Client: The target is the quinol monooxygenase YgiN from Bacillales. Where does the nanobody sit?

Consultant: On a patch formed by helices and neighbouring strands. All structures and outcomes here are computational predictions, untested by experiment.

Client: The target sequence is: MLTIIAKMIAKEGKEEETFQVLKKLIKPTQEEDGNILYNLHRQPDNPKAFFFYEVWASEEAFQAHTQSEHILRYREKMSDLLDEREVYPLSKID

The starting nanobody is: EVQLVESGGGLVEAGGSLRLSCVASGLTSSIKAYAWFRQVPGQEREFVSHIDTLGGWTYYADSVKGRFTISRDNAKNAMYLQMNELKPDDTAVYYCAAATTYRLRRGAQGLYAFWGQGTQVTVSS

Predicted structure:
Amino acid sequence: MLTIIAKMIAKEGKEEETFQVLKKLIKPTQEEDGNILYNLHRQPDNPKAFFFYEVWASEEAFQAHTQSEHILRYREKMSDLLDEREVYPLSKID
Amino acid sequence: EVQLVESGGGLVEAGGSLRLSCVASGLTSSIKAYAWFRQVPGQEREFVSHIDTLGGWTYYADSVKGRFTISRDNAKNAMYLQMNELKPDDTAVYYCAAATTYRLRRGAQGLYAFWGQGTQVTVSS
């Protein structure tokens, strides 16, 4: 199993548009084969900061996700919306 | 140790296209992302584009969005920049860079540990 934490920092003034774009990823991603968990989080005190917490059955499932239509559409918008993105591929210890 | 070699620069008329290539060698398994930067003499390097090796996530400077496309070929340890609708303001030395983290921040050249020697792009009016 593969755990992903993805941090996104929206550009100043793009917070609401970023939220709406990221929100549209949730349901299609949860319907993908091999998605175990896909949750969007927002920091209460930082409206620019968004986090996805993701669990995938395999690296192959995650790679298929990165080529999905909903992700490719989001990728097209990413440079307009974000100042920063950081990804943490993780292995669960327990 | 990673070495990066750029190619594909040259002279082109405004409105034209060029494709830059960057080939990595050495300890290429450590590379988590590639980027292009550009520099006009007497100015600081300017971020152009970024692509990671995990999911192919891309990021572009506002000045090149819609005109430039970054891509990669993992089998060749190569990264490319397709530059369309070139303008005289795109004239610069273009540098390939590589990072060992999946972090992306616009303008943060300190995130990139390895740099190529650059390739000249000249756009005539």
């Amino acid at each position: 199993m593969l755990t992903i934490i993805a941090k996104m920092i929206a550009k100043e003034g793009k917070e609401e548009e970023t939220f709406q774009v990221l929100k549209k990823l949730i349901k299609p991603t949860q319907e993908e084969d091999g998605n175990i968990l896909y949750n969007l989080h927002r920091q209460p005190d930082n409206p620019k900061a968004f986090f996805f917490y993701e669990v995938w059955a395999s690296e192959e499932a995650f790679q298929a996700h990165t080529q999905s239509e909903h992700i490719l559409r989001y990728r097209e918008k990413m440079s307009d919306l974000l100042d920063e993105r950081e990804v943490y591929p993780l292995s669960k210890i327990d | 140790e990673v070495q990066l070699v750029e190619s594909g620069g040259g002279l082109v008329e405004a409105g034209g296209s060029l494709r830059l290539s960057c080939v990595a060698s050495g300890l290429t398994s450590s590379i988590k992302a590639y980027a292009w930067f550009r520099q006009v003499p007497g100015q600081e390097r300017e971020f152009v584009s970024h692509i990671d090796t995990l999911g192919g996530w891309t990021y572009y400077a506002d000045s090149v969005k819609g005109r430039f496309t970054i891509s990669r070929d993992n089998a060749k340890n190569a990264m490319y920049l397709q530059m369309n609708e070139l303008k005289p303001d795109d004239t610069a030395v273009y540098y390939c860079a590589a990072a060992t983290t999946y972090r992306l921040r616009r303008g943060a050249q300190g995130l990139y540990a390895f740099w190529g020697q650059g390739t000249q792009v000249t756009v005539s009016s």

Numbering runs sequentially along each chain, without an antibody scheme. What does Gly55Val + Tyr59Arg do in the nanobody's CDR2?

Consultant: Predicted affinity falls relative to the parent, meaning the best design so far. Gly55's backbone hydrogen-bonds to target Arg75 and Tyr59 touches target Ser79, but the variant cannot be placed reliably, so its contacts are unknown.

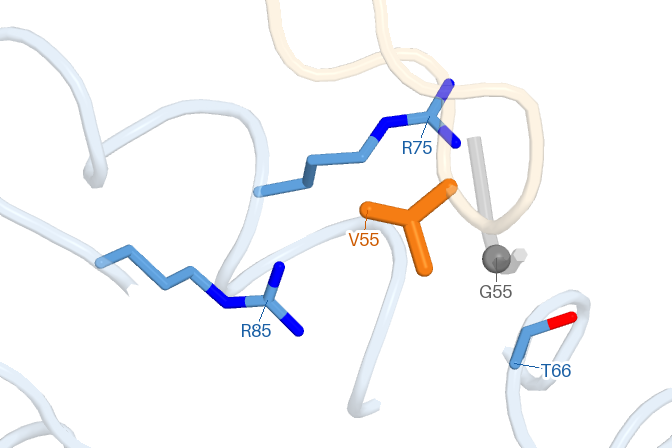
Gly55Val near target Thr66, Arg75 and Arg85, with the old side chain gray, the new orange and target residues blue. Dashes in these pictures mark polar contacts in a single prediction; the description keeps to bonds found in a majority of the models.

Client: What about Trp57Asp, also in CDR2?

Consultant: Predicted affinity is about level, so the parent stays. Tryptophan's packing against target Ile71, Tyr74, Met78 and Arg85 gives way to salt bridges with Arg75 and Arg85, which may compensate.

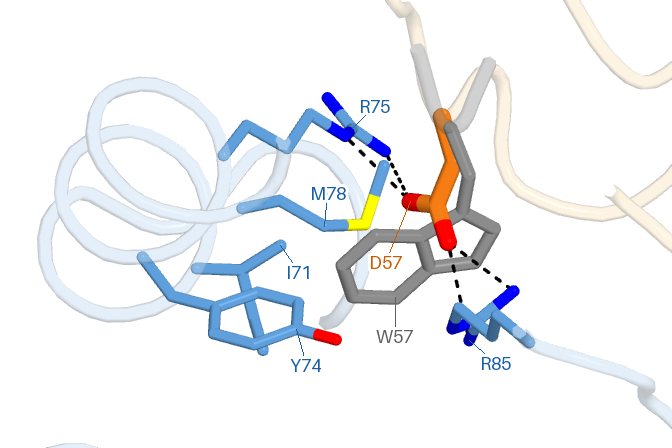
Trp57Asp with target Ile71, Tyr74, Arg75, Met78 and Arg85.

Client: And Tyr59Arg alone?

Consultant: It comes out behind in the prediction. Replacing the ring that touches target Ser79 is enough to leave the pose uncertain.

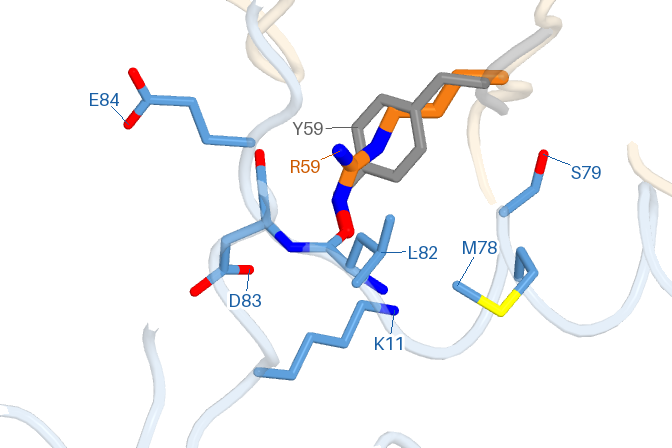
Tyr59Arg near target Met78, Ser79 and Leu82.

Client: How does Leu104Asp fare in CDR3?

Consultant: The modelled interface improves, making this the parent. Both residues form a backbone-to-backbone hydrogen bond with target Arg85, so the contacts don't explain the gain.

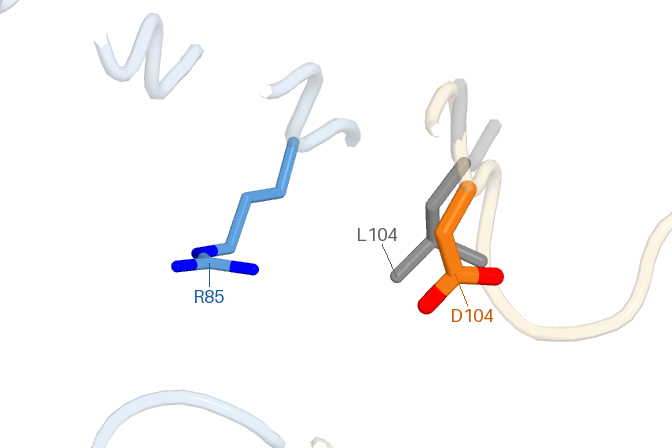
Leu104Asp beside target Arg85.

Client: What follows from Gly55Ser + Asp104Phe?

Consultant: Predicted affinity rises sharply, and both replacements carry forward. Ser55 rests against target Thr66, where glycine makes a backbone hydrogen bond, while Phe104 keeps the bond to target Arg85. Binder Trp57 and Thr58 gain hydrogen bonds to target Ser79. This round cannot divide the credit.

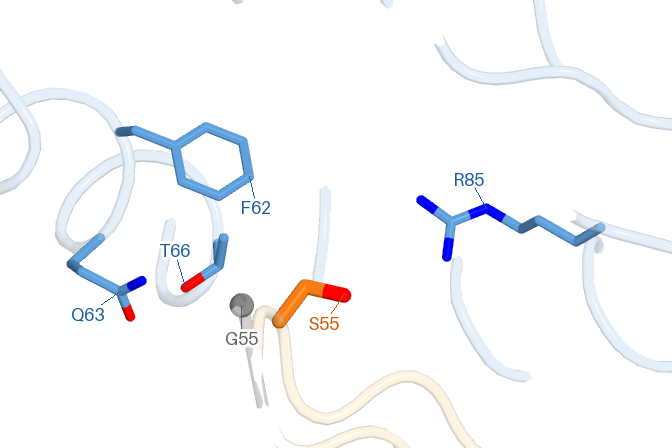
Gly55Ser with target Phe62, Gln63, Thr66 and Arg85.

Client: And Ser55Trp + Arg105Ser + Arg106Leu, spanning both loops?

Consultant: The modelled interface deteriorates badly. Trp55 reaches target Phe62 and Val87, and Ser105 still touches target Glu84. Leu106 keeps the backbone bond to target Asp83 but loses arginine's hydrogen bonds to the Ser79 and Leu82 backbones. That may contribute, though no replacement is isolated.

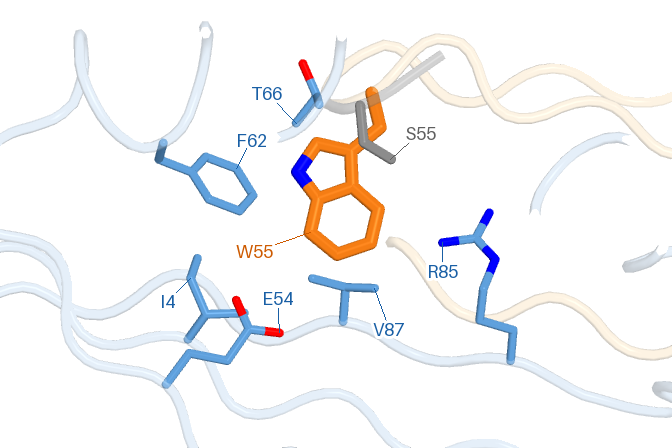
Ser55Trp among target Phe62, Thr66 and Val87.

Client: What happens with Gly56Pro + Tyr59Asn + Phe104Ser?

Consultant: Predicted affinity is much lower, with no dependable pose. Proline might distort the backbone that bonds to target Arg75, but two aromatic rings also disappear, so the cause is unclear.

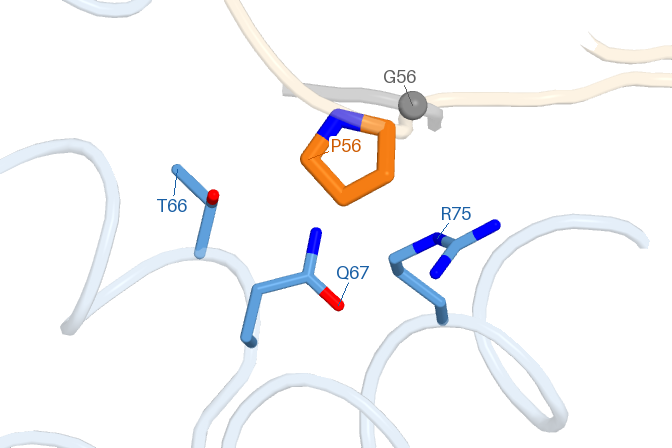
Gly56Pro near target Thr66, Gln67 and Arg75.

Client: How about Tyr59Phe + Arg103Lys?

Consultant: This pair comes out ahead in the prediction and becomes the parent. Phe59 adds target Leu82 to its contacts with Ser79 and Arg85, while Lys103 still touches target Glu86 without arginine's salt bridge. Binder Tyr60 takes over hydrogen bonding to Ser79 from Trp57 and Thr58. A less polar ring may suit the leucine, though either replacement could be responsible.

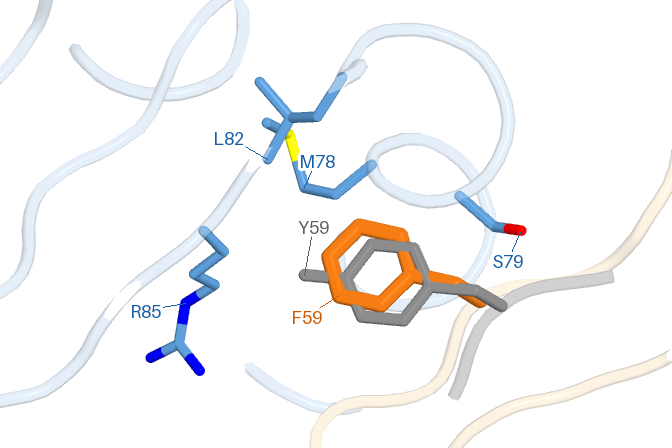
Tyr59Phe with target Met78, Ser79, Leu82 and Arg85.

Client: What does Ser55Lys do?

Consultant: Predicted affinity falls steeply. In this parent, serine hydrogen-bonds to target Arg85. Lysine gains a salt bridge to target Glu54 and a hydrogen bond to His65, but brings positive charge close to Arg85. Repulsion or bulk probably outweighs those gains.

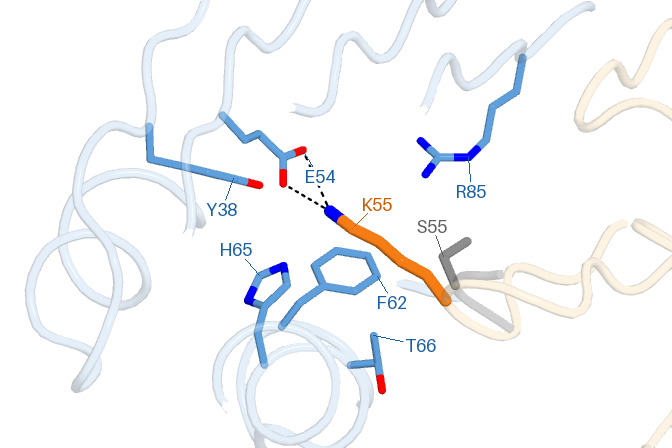
Ser55Lys among target Glu54, Phe62, His65, Thr66 and Arg85.

Client: And Tyr102Ile + Arg105Lys in CDR3?

Consultant: The prediction hardly moves, and the parent stays. Isoleucine preserves tyrosine's backbone bond to target Val87 and its packing against Val87 and Pro89. Lysine, like arginine, lies against target Glu84.

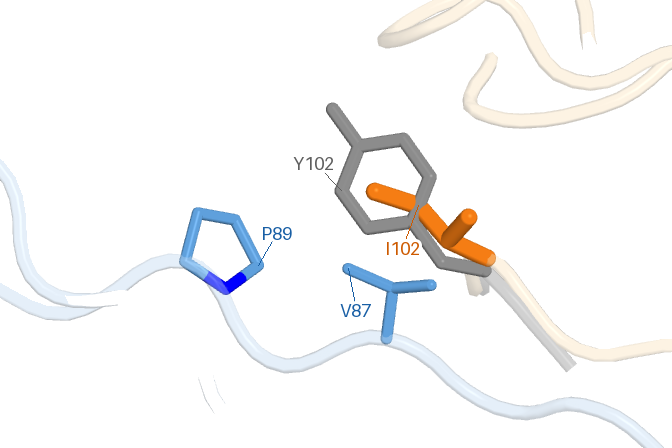
Tyr102Ile beside target Val87 and Pro89.

Client: What comes of Phe59Tyr + Phe104Thr?

Consultant: It comes out far behind in the prediction. Position 59 loses target Leu82 and Arg85. Threonine adds a hydrogen bond to Arg85's backbone but gives up the packing that Phe104 makes against target Asp83 and Glu84 in this parent. Either loss could matter.

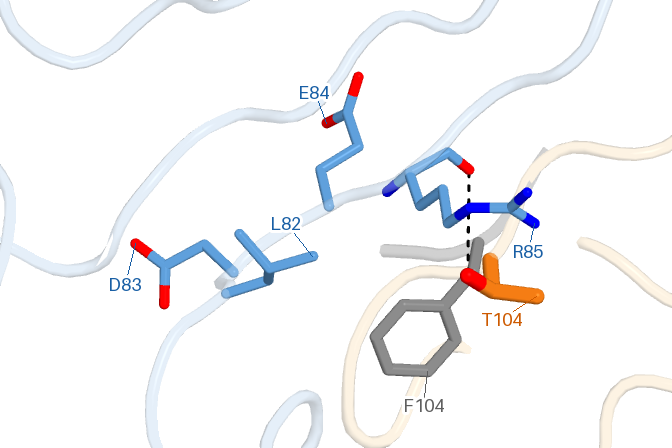
Phe104Thr with target Leu82, Asp83, Glu84 and Arg85.

Client: And Arg105Lys by itself?

Consultant: Predicted affinity is essentially unchanged, so arginine stays. Both long, positive side chains lean on target Glu84 and appear interchangeable.

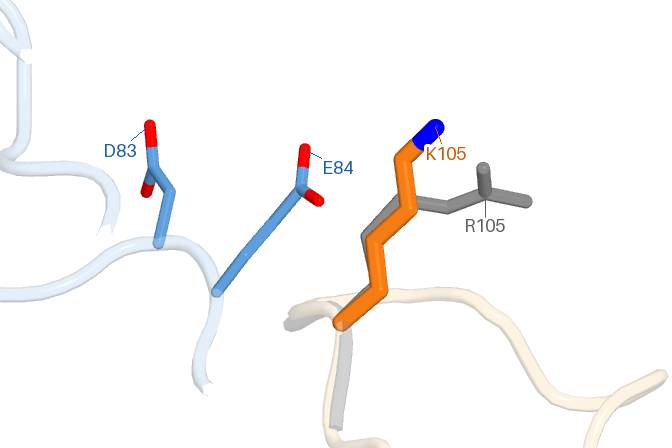
Arg105Lys beside target Asp83 and Glu84.

Client: How does the round with Phe59Tyr + Lys103Arg + Arg105Leu go?

Consultant: Predicted affinity is lower. Arg103 forms salt bridges with target Glu84 and Glu86, and Leu105 retains the Glu84 contact, but Tyr59 again loses target Leu82 and Arg85. Extra salt bridges don't guarantee a gain.

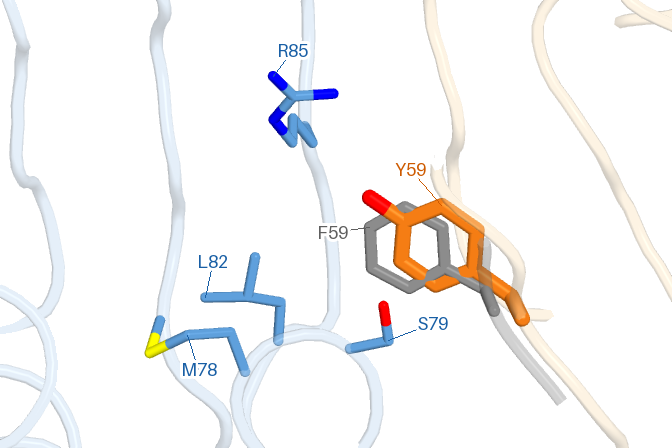
Phe59Tyr with target Met78, Ser79, Leu82 and Arg85.

Client: What about Ser55Gly + Phe104Thr?

Consultant: The modelled interface deteriorates greatly. Glycine trades serine's hydrogen bond to target Arg85 for a backbone bond to Arg75, and threonine again lacks the ring's contacts with target Asp83 and Glu84. Their effects can't be separated.

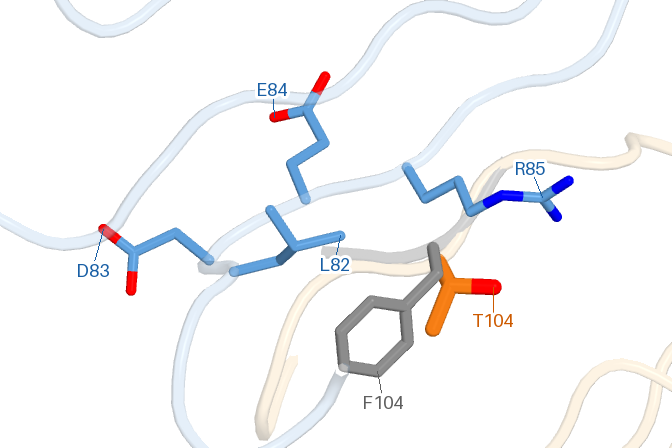
Phe104Thr near target Asp83, Glu84 and Arg85.

Client: And Leu54Arg + Ser55Arg + Phe104Asn?

Consultant: Predicted affinity falls a long way, and no trustworthy pose emerges. The parent's Leu54, in CDR2, nestles against target Phe62, Val87 and Pro89. Arginines plausibly suit neither that nonpolar patch nor target Arg85, but the ring at 104 is gone too.

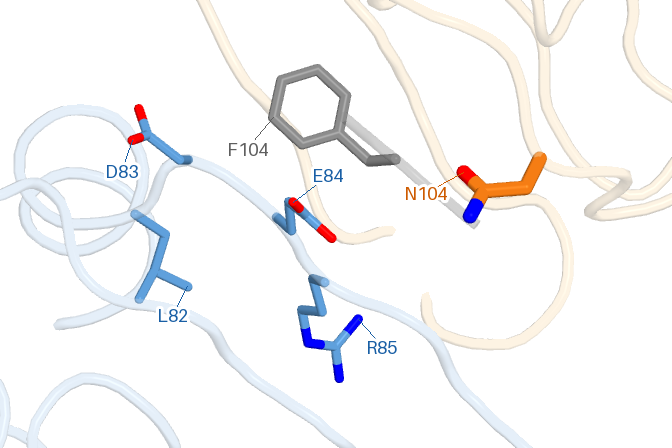
Phe104Asn, laid onto the parent's pose, near target Asp83, Glu84 and Arg85.

Client: What does Phe104Tyr give?

Consultant: A near tie in the prediction, so phenylalanine stays. Tyrosine keeps both the packing against target Asp83 and Glu84 and the backbone bond to Arg85, suggesting there is room for its hydroxyl.

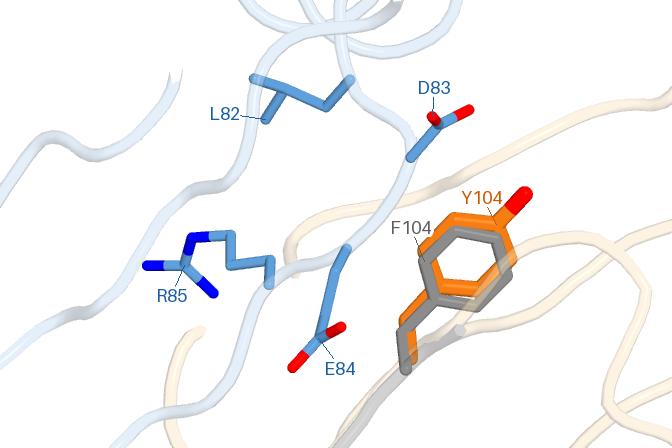
Phe104Tyr with target Leu82, Asp83, Glu84 and Arg85.

Client: How about Ser55Trp + Trp57Asp?

Consultant: That comes out behind in the prediction. Trp55 meets target Phe62, Thr66 and Val87, and Asp57 pairs with target Arg75 and Arg85. However, serine's bond to Arg85 disappears, and binder Leu54 loses target Val87 and Pro89. Bulk at 55 may displace its neighbour.

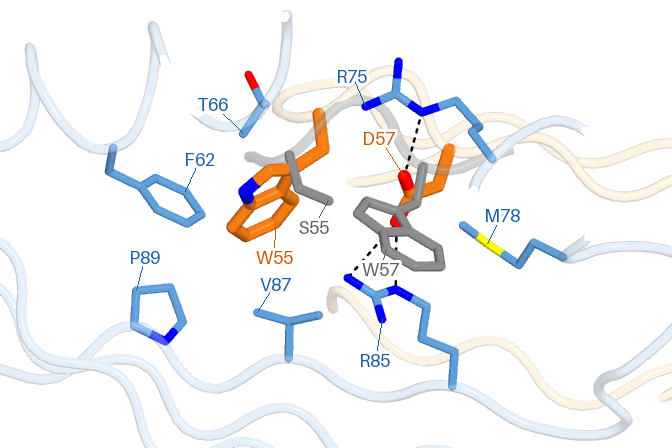
Ser55Trp + Trp57Asp among target Phe62, Thr66, Arg75, Arg85 and Val87.

Client: And Phe104Leu?

Consultant: Predicted affinity is far lower. Leucine keeps the backbone bond to target Arg85 but loses Asp83 and Glu84, and binder Tyr102 loses its backbone bond to target Val87. This lone replacement suggests that the flat ring supplies something hydrophobicity alone cannot.

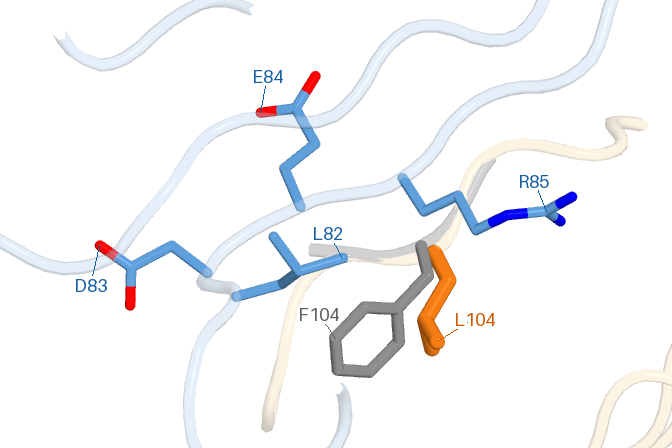
Phe104Leu with target Leu82, Asp83, Glu84 and Arg85.

Client: What does Asp52Ser + Gly56Val + Thr58Val do in CDR2?

Consultant: Predicted affinity rises, and all three are kept. Ser52 gives up the salt bridge to target Arg85. Val56 keeps the backbone bond to target Arg75 and adds contact with Thr66 and Leu72. Where threonine only grazes the target, Val58 settles against its Arg75 and Glu76 and bonds backbone-to-backbone with Arg75. Binder Trp57 also gains target Leu25 and Ile71. Closer helix packing may explain the gain, but credit belongs to the set.

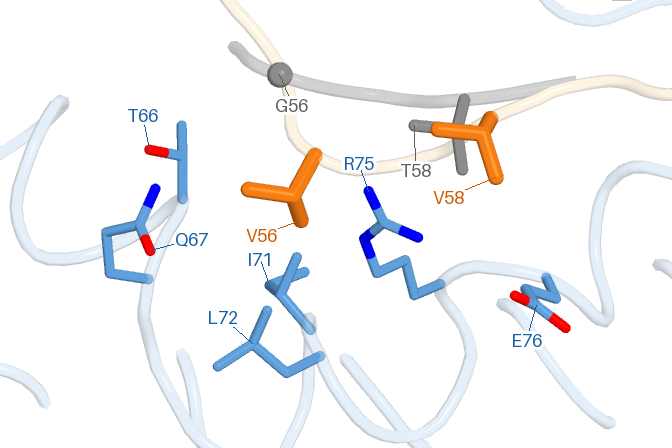
Gly56Val + Thr58Val with target Thr66, Leu72, Arg75 and Glu76.

Client: Which design is best overall?

Consultant: That one, which comes out far ahead of the start in the prediction. It carries Asp52Ser + Gly55Ser + Gly56Val + Thr58Val + Tyr59Phe + Arg103Lys + Leu104Phe, and its interface is modelled with confidence.

Its sequence is: EVQLVESGGGLVEAGGSLRLSCVASGLTSSIKAYAWFRQVPGQEREFVSHISTLSVWVFYADSVKGRFTISRDNAKNAMYLQMNELKPDDTAVYYCAAATTYKFRRGAQGLYAFWGQGTQVTVSS

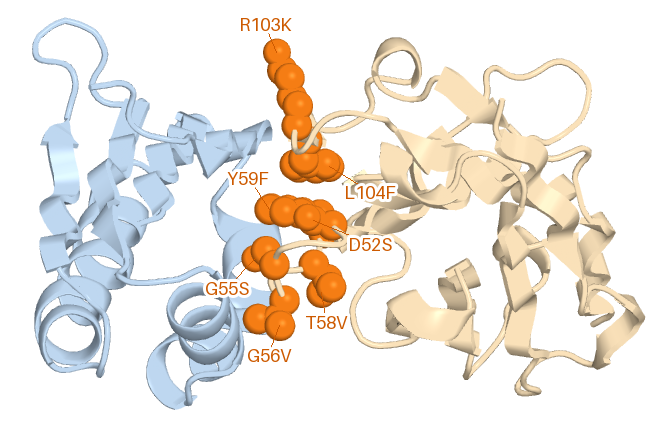
The whole final complex, with the target pale blue, the binder pale orange and side chains that differ from the start as orange spheres.

Client: So what does this target want from a binder?

Consultant: The predictions favor a CDR3 whose backbone at 102, 104 and 106 pairs with target Val87, Arg85 and Asp83. Binder position 104 does best with phenylalanine or tyrosine, 105 accepts arginine or lysine, and Arg106 supplies further hydrogen bonds.

In CDR2, they favor largely nonpolar packing: Leu54 against target Phe62 and Val87; Val56, Trp57 and Val58 along the helices; and Phe59 by target Leu82. A small serine suits 55, and 57 tolerates aspartate in the starting design. Several of these preferences rest on combined replacements.

They argue against lysine and probably other bulky residues at 55, arginine at 59, and trading the ring at 104 for leucine or, less certainly, a small polar residue. New salt bridges that cost packing bring no predicted gain here.